# Notebook: antibody edits against a (2Fe-2S)-binding protein from Actinomycetota

The target is a (2Fe-2S)-binding protein from Actinomycetota, and the sequence shown may be one domain of it. Proteins of this kind hold an iron-sulfur cluster, often to carry electrons. The binder is an antibody Fv, a heavy-chain and a light-chain variable domain.

Target sequence: MAASKVATLGELTDAVPHRVEVDGVPVCLVRFGDEVKAIHDTCSHQEWSLTDGGTVYGNEVECSLHGSAFDLDDGRPSSLPATRPIPTFAVEIDGDAVLLDVHAPTNDAPFPDH

Starting design: VH: QVQLQESGPGLVQPSQSLSITCTVSGFSLTSYLMHWVRQSPGKGLEWLGVIINEGATRYNAAFISRLSISKDNSKSQVFFKMNSLQTNDTAIYFCVRANYRSIAMDYWGQGTLVTVSA VL: DVLMTQTPLSLPVSLGDQASISCRSSQTIERISGNTYLEWYLQKPGQSPKLLIYKVSNRFSGVPDRFSGSGSGTDFTLKISRVEAADLGVYYCFQGGKPPQTFGGGTKLEIK

Modelled complex:
């Protein structure tokens, strides 16, 4: 298992979705102080980017297209129209480095077909 | 120490607009949600809306046609504007801080009374 | 809109008594993810509401452990194990999970 550096804490504004791409996988990062959450950036409803206009409210990110929201801990949808979870990733913080391994998701949600 | 202070006009005539400024200290507006809530004898506590870190807003649908919330992070100020006031808009208006993650409204301003009277 | 109904409207107690306040929602406020954003506030005369409990059962910082929240689905309860004078006032429940966010009508905790 090889986590890699995907961002620095200084690049991340609290509660603002931030997109990174790791080995071809788009990832939505959300910072809360010294903690960062990571989920796949593609809404399971209509394949819209969560970081493209998405908003964080509570422990969730809401897609800007139709308002599907996903929990940042387990990727499960928290509001319709989405009904399927999205992949989640464990994040390690080493100094200011944000580390994750997109090949080791923390749930069993299917990756999008892209 | 966390402080929130609403400053409003006090008295407003029907059909006029209301502007309230909430000035905060002891925390950064970039790190918290900011809600507006009002309290009136006829309707009790009513949630009006919230502004989020990047300036996105969510409004109570009953008010969305006449309500605007904005902020200036560098001035530590949140702005509330509501158009077309009527007498049943008489209330105490609160600005309220909330944690992003729990969404719990942990610190409330003292409120400002707005009276709508001809 | 989700209607939050509190009972009783007025709860007379003696100091030292246990108090129990009910809040019922007109529909489930549990999000599909399992999160339930149910909160309790105390408003003393002439003051702004103060947060007591969030996410059903979590006490806010500085809130004594004689306050406890519980419930699920549509039925929620705040309990105060031994009422003190500082606990008197109006209690409100609130749901933040389903827009528009809504408050209950309040329960006044007062001396017999």

Residues were numbered sequentially along each chain. The site combined strand residues of the target (among them Phe32, Glu35, Lys37, Tyr57, Glu60, Glu62 and Asp71) with loop residues (Asp14 to Val16, Gly58, Asn59, Asp74 and Arg76 to Ser78). It therefore offered an exposed aromatic ring, a few small nonpolar patches and many acidic groups. In the starting design the heavy chain covered Tyr57 and the Asp14 loop, while the light chain reached Glu60, Asp71 and Ser78.

The structures and the effects reported here were all computed, not measured, so whether any of these antibodies really binds is unknown. Each mutant was compared with the running best, which changed only when a mutant surpassed it.

## 1. Heavy-chain Val50Ile

Heavy-chain Val50, in CDR-H2, packed against the target's Tyr57. The edit to isoleucine kept the side chain nonpolar and made it slightly larger.

The edit was predicted to be tolerated, with no real change in affinity, and the running best stayed as it was. Ile50 still packed on Tyr57. The likely reason is that the two side chains are so alike: both offer a branched, greasy surface to the same ring.

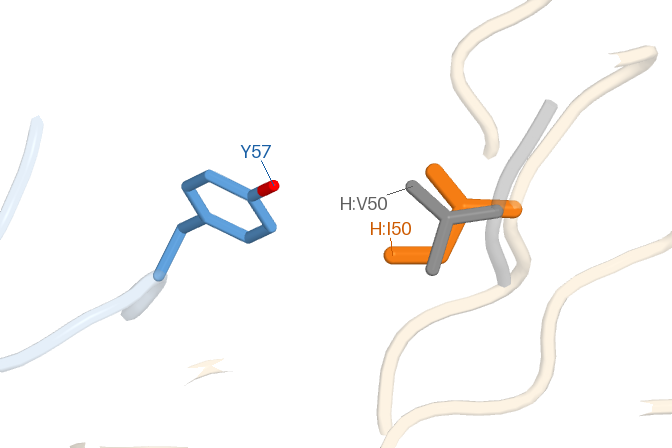
Close-up of heavy-chain Val50Ile beside the target's Tyr57, with the old side chain in gray, the new one in orange and the target in blue. The close-ups each come from a single predicted structure, whose polar contacts are dashed; a bond that most other predictions lack is treated as absent in the text.

## 2. Heavy-chain Tyr100Leu and Ile103Leu

Both edits fell in CDR-H3. Heavy-chain Tyr100 packed on the target's Ala15 and shared a backbone-to-backbone hydrogen bond with Gly58. Heavy-chain Ile103 packed on Tyr57.

This mutant was a better predicted binder and became the new running best. Leu100 packed on both Asp14 and Ala15 and kept the backbone hydrogen bond, while Leu103 touched Gly58 as well as Tyr57. Some light-chain contacts near Arg76, Ser78 and Leu80 were lost. Leucine's compact, nonpolar side chain may suit this surface, but the pair alone could not show which edit mattered.

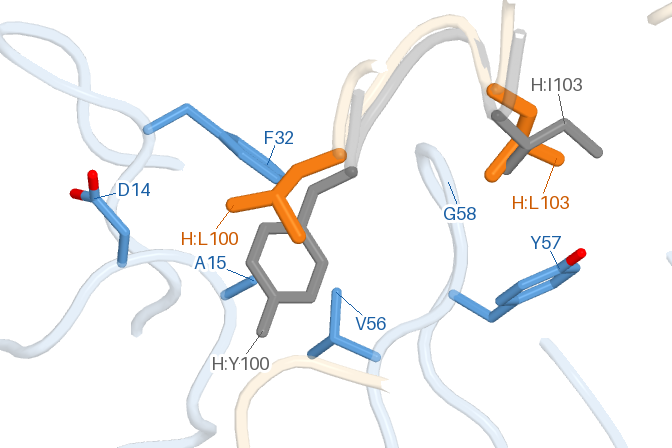
Close-up of heavy-chain Tyr100Leu and Ile103Leu near the target's Asp14, Ala15, Tyr57 and Gly58.

## 3. Heavy-chain Arg101Thr

Heavy-chain Arg101, also in CDR-H3, was a busy residue. It packed on the target's Phe32 and Asn59, formed salt bridges with Glu35 and Asp73, and hydrogen-bonded to Asn59, although the like-charged Lys37 sat close by. The edit put a short, uncharged threonine there.

The result was a poorer predicted binder, so the running best was kept. Thr101 still packed on Phe32 but lost its contact with Asn59 and both salt bridges. A new hydrogen bond from heavy-chain Ser31 to Asp14 did not make up for this. Threonine is probably too small to cover the surface that arginine had covered.

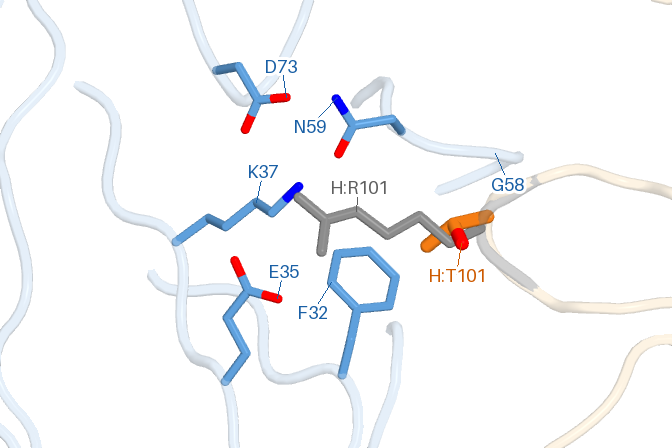
Close-up of heavy-chain Arg101Thr with the target's Phe32, Glu35, Lys37, Asn59 and Asp73.

## 4. Heavy-chain Leu33Pro and light-chain Ser33Ile

Heavy-chain Leu33, in CDR-H1, packed on the target's Tyr57. Light-chain Ser33, in CDR-L1, packed on Asp71. This mutant changed both.

Together the edits were predicted to be severely damaging, and neither was carried forward. Neither new side chain held a steady contact with the target. Heavy-chain Ile52 and Arg58 also came away from Tyr57, and the backbone hydrogen bond between heavy-chain Leu100 and Gly58 disappeared. Losing nonpolar cover over Tyr57 is a plausible cause, though the two edits were not separated here.

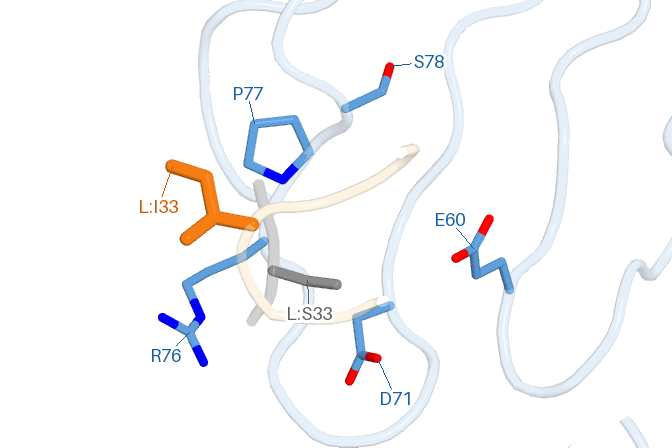
Close-up of light-chain Ser33Ile near the target's Glu60, Asp71, Arg76, Pro77 and Ser78.

## 5. Heavy-chain Arg101Tyr

This mutant returned to heavy-chain Arg101, with its packing on Phe32 and Asn59, its salt bridges to Glu35 and Asp73 and its hydrogen bonding to Asn59. The edit replaced it with a large aromatic side chain.

Predicted affinity fell, and arginine stayed in the running best. Tyr101 packed on Phe32 only. The light chain also lost a backbone hydrogen bond, from Ile32 to the target's Arg76. Tyrosine brought bulk but no charge, and meeting Phe32 apparently did not compensate for the lost contacts at Asn59 and the acidic residues.

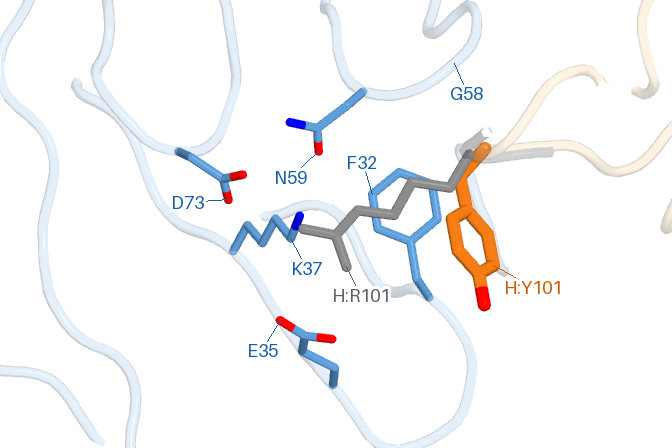
Close-up of heavy-chain Arg101Tyr with the target's Phe32, Glu35, Lys37, Asn59 and Asp73.

## 6. Heavy-chain Arg58Ile

Heavy-chain Arg58, in CDR-H2, did two jobs: it packed on the target's Tyr57 and formed a salt bridge with Glu62. Isoleucine could do only the first.

The edit was predicted to be highly damaging, and the running best did not change. Ile58 still packed on Tyr57, but the salt bridge was gone. As this was a single edit that kept its packing, the likeliest explanation is the loss of a positive charge opposite Glu62.

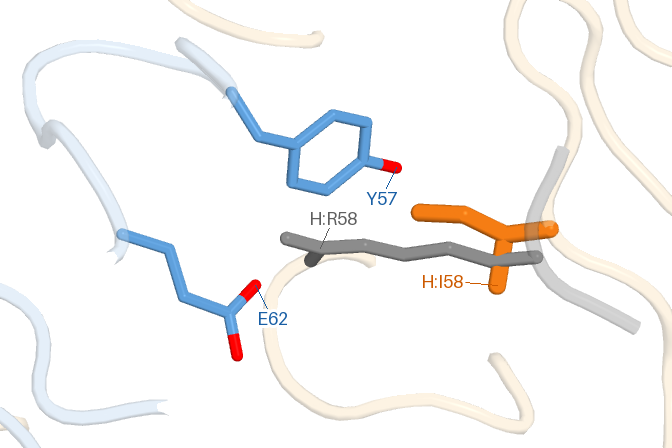
Close-up of heavy-chain Arg58Ile with the target's Tyr57 and Glu62.

## 7. Heavy-chain Arg101Asp and light-chain Tyr37Gly

At heavy-chain position 101, the arginine that paired with the target's Glu35 and Asp73 became an aspartate. In the same mutant, light-chain Tyr37 of CDR-L1, which only grazed Asn59 and Glu60, lost its side chain to glycine.

This was a far poorer predicted binder, and the running best stood. The modelled complex was too uncertain for new contacts to be read at either position. Reversing the charge beside Glu35 and Asp73 would be expected to cause repulsion, but the glycine's share remains unknown.

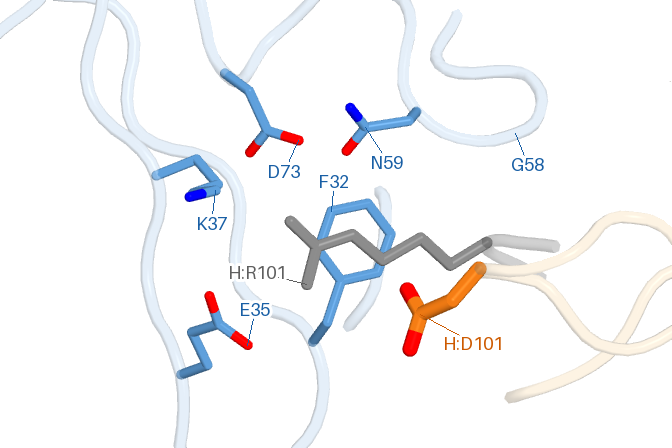
Close-up of heavy-chain Arg101Asp, laid onto the earlier design's pose, with the target's Phe32, Glu35, Lys37, Asn59 and Asp73.

## 8. Heavy-chain Leu103Ile

This edit restored the starting residue at heavy-chain position 103, while Leu100 stayed in place. Leu103 had packed on the target's Tyr57 and Gly58.

The change was predicted to be neutral, and leucine stayed in the running best. Ile103 kept Tyr57 and lost Gly58, while heavy-chain Val50 gained packing on Tyr57. Either nonpolar side chain seems to serve here. That also suggests that most of the gain from the earlier leucine pair came from Tyr100Leu.

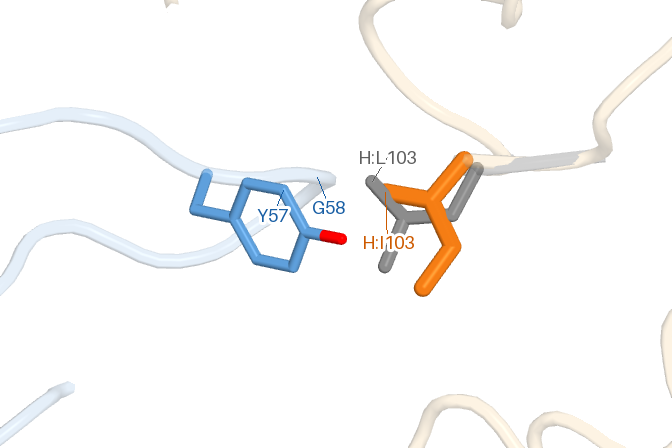
Close-up of heavy-chain Leu103Ile with the target's Tyr57 and Gly58.

## 9. Light-chain Ser33Val

Light-chain Ser33 packed on the target's Asp71. The edit swapped this small polar residue for a nonpolar one.

Predicted affinity held level, and serine remained in the running best. Val33 packed on Arg76 instead, while neighboring light-chain Ile32 lost its backbone hydrogen bond to Arg76. The contacts do not clearly explain the even result. It does hint that, in the fourth mutant, Leu33Pro did more of the harm than light-chain Ser33Ile, since isoleucine resembles valine.

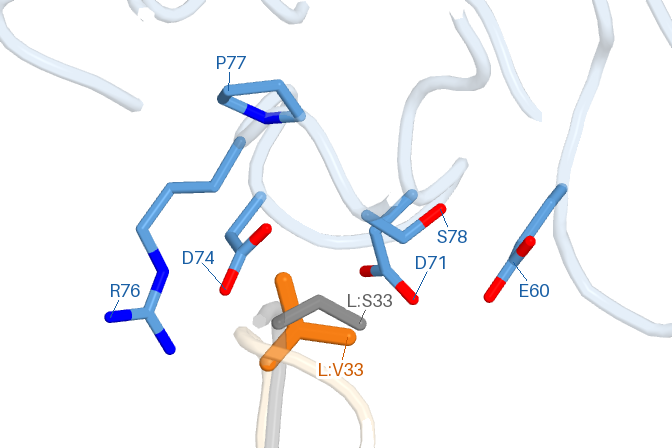
Close-up of light-chain Ser33Val near the target's Asp71, Asp74, Arg76 and Ser78.

## 10. Heavy-chain Arg101Tyr and light-chain Gln101Leu

Heavy-chain Arg101Tyr appeared again, giving up the same charged and polar contacts. This time it came with an edit in CDR-L3: light-chain Gln101, which hydrogen-bonded to the target's Tyr57, became leucine.

The double mutant was predicted to be strongly damaging, and neither edit was kept. The model gave no reliable placement for either new side chain. Arg101Tyr alone had cost less, so the further drop points toward light-chain Gln101Leu. Leucine's side chain cannot form a hydrogen bond with Tyr57.

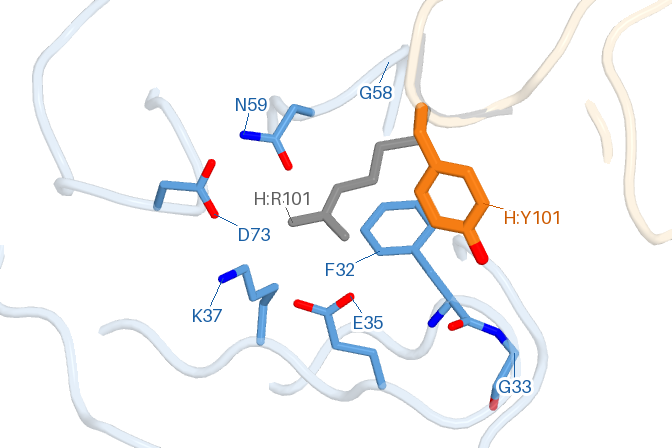
Close-up of heavy-chain Arg101Tyr, laid onto the earlier design's pose, with the target's Phe32, Glu35, Lys37, Asn59 and Asp73.

## 11. Heavy-chain Glu54Pro

Heavy-chain Glu54, in CDR-H2, made only glancing contact with the target stretches Ala15 to Val16 and Gly54 to Val56. The edit replaced its charged side chain with a compact, nonpolar one.

The edit was predicted to be advantageous, and Pro54 entered the running best. It packed on Val16, although light-chain Asn35 lost its hydrogen bond to Asp71. Removing a charge that had no partner beside nonpolar Val16 probably helped.

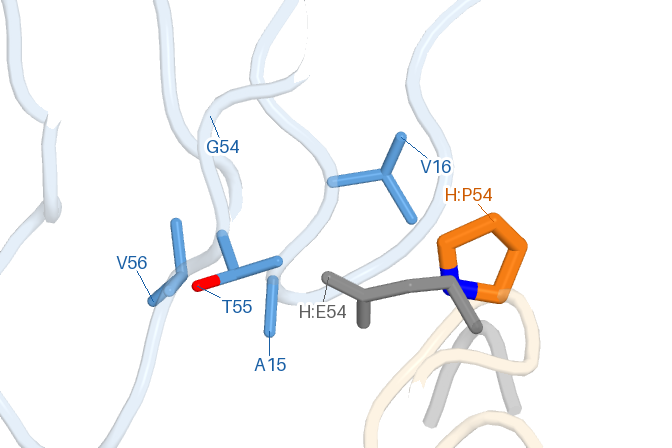
Close-up of heavy-chain Glu54Pro near the target's Ala15, Val16, Gly54, Thr55 and Val56.

## 12. Heavy-chain Ser31Asn and Asn53Glu

Two heavy-chain residues held the target's Asp14 in the running best. Ser31, in CDR-H1, hydrogen-bonded to it, and the side chain of Asn53, in CDR-H2, hydrogen-bonded to its backbone. This mutant edited both.

Predicted affinity fell sharply, and the running best was retained. Asn31 made only slight contact with Asp14. Glu53 packed on Val16, while heavy-chain Pro54 lost its own packing there. An acidic side chain near Asp14 would be expected to be unfavorable, but the two edits' effects cannot be separated.

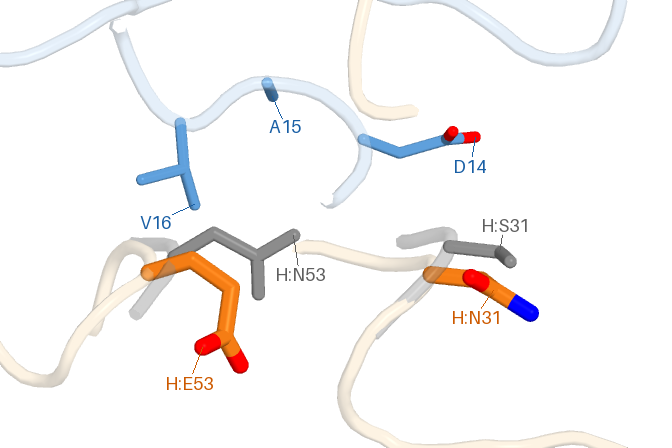
Close-up of heavy-chain Asn53Glu and Ser31Asn near the target's Asp14, Ala15 and Val16.

## 13. Heavy-chain Pro54Ala

Heavy-chain Pro54 packed on the target's Val16. Alanine was smaller but equally uncharged.

The edit was predicted to be tolerated, about level with proline, which stayed in the running best. Ala54 scarcely reached Val16. Heavy-chain Ile52 gained packing on Thr55, while Leu100 lost Phe32 and Arg101 lost its packing on Asn59. The even result suggests that being small and uncharged matters more at position 54 than proline itself.

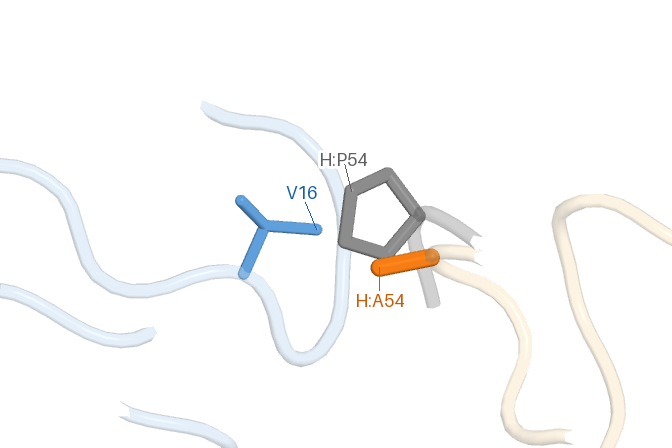
Close-up of heavy-chain Pro54Ala beside the target's Val16.

## 14. Heavy-chain Arg101Leu and light-chain Ile32Ala

Heavy-chain Arg101 still packed on the target's Phe32 and Asn59, hydrogen-bonded to Asn59 and paired with Glu35 and Asp73, with Lys37 nearby. Here it became leucine. Light-chain Ile32, in CDR-L1, packed on Ser78 and was trimmed to alanine.

The pair made a better predicted binder, and both edits were carried forward. Leu101 gave up the salt bridges but packed on both Phe32 and Asn59, which neither threonine nor tyrosine had done. Ala32 still met Ser78, and light-chain Ser33 and Asn35 gained hydrogen bonds to Asp74 and Asp71. A nonpolar side chain that covers both Phe32 and Asn59 may offset the lost charge pairs, though Ile32Ala could share the credit.

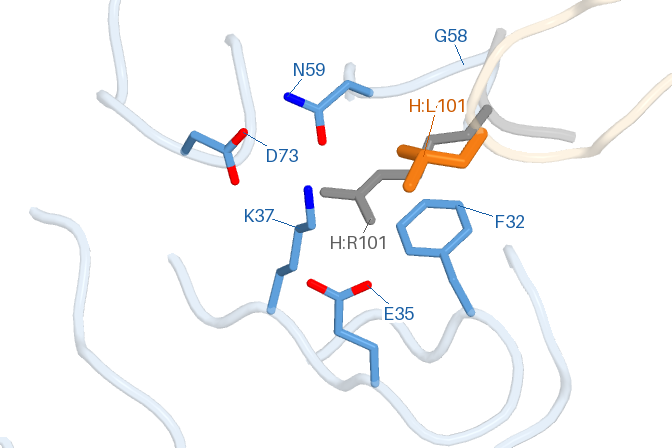
Close-up of heavy-chain Arg101Leu with the target's Phe32, Glu35, Lys37, Asn59 and Asp73.

## Final design

The last mutant was the overall best, and a far better predicted binder than the starting design. It carried heavy-chain Glu54Pro, Tyr100Leu, Arg101Leu and Ile103Leu, with light-chain Ile32Ala.

Final design: VH: QVQLQESGPGLVQPSQSLSITCTVSGFSLTSYLMHWVRQSPGKGLEWLGVIINPGATRYNAAFISRLSISKDNSKSQVFFKMNSLQTNDTAIYFCVRANLLSLAMDYWGQGTLVTVSA VL: DVLMTQTPLSLPVSLGDQASISCRSSQTIERASGNTYLEWYLQKPGQSPKLLIYKVSNRFSGVPDRFSGSGSGTDFTLKISRVEAADLGVYYCFQGGKPPQTFGGGTKLEIK

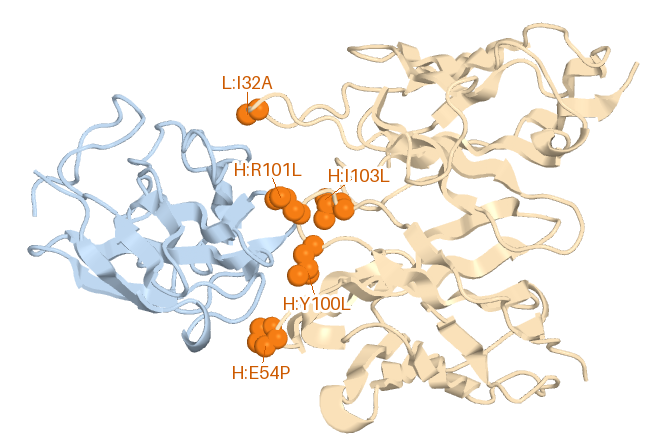
The whole final complex, with the target in pale blue, the binder in pale orange and the side chains that differ from the start as orange spheres.

## What this target wants from a binder

The predictions favored a nonpolar heavy-chain surface around the target's Tyr57. Valine or isoleucine served at position 50, and leucine or isoleucine at 103. Leucine at 33 looked worth keeping, since proline there came with a large loss, though in a double mutant.

Charge was favored where it had a clear partner. Heavy-chain Arg58 faced Glu62, and replacing it was costly even though packing on Tyr57 survived. Light-chain Arg31 formed a similar pair with Glu60 but was never tested.

Heavy-chain position 101 was subtler. Arginine outperformed threonine and tyrosine, yet leucine appeared in a better design, with light-chain Ile32Ala alongside. The predictions favor a side chain that reaches both Phe32 and Asn59, and they advise against an acid near Glu35 and Asp73.

Near the Asp14 loop, they favor leucine at heavy-chain 100 and a small, uncharged residue at 54. Keeping Ser31 and Asn53 looked prudent, as changing both was very damaging.

On the light chain, Gln101 seemed valuable for its hydrogen bond to Tyr57, though its loss was tested only alongside another edit. Position 33 accepted serine or valine. Asn35, which can hydrogen-bond to Asp71, was never edited.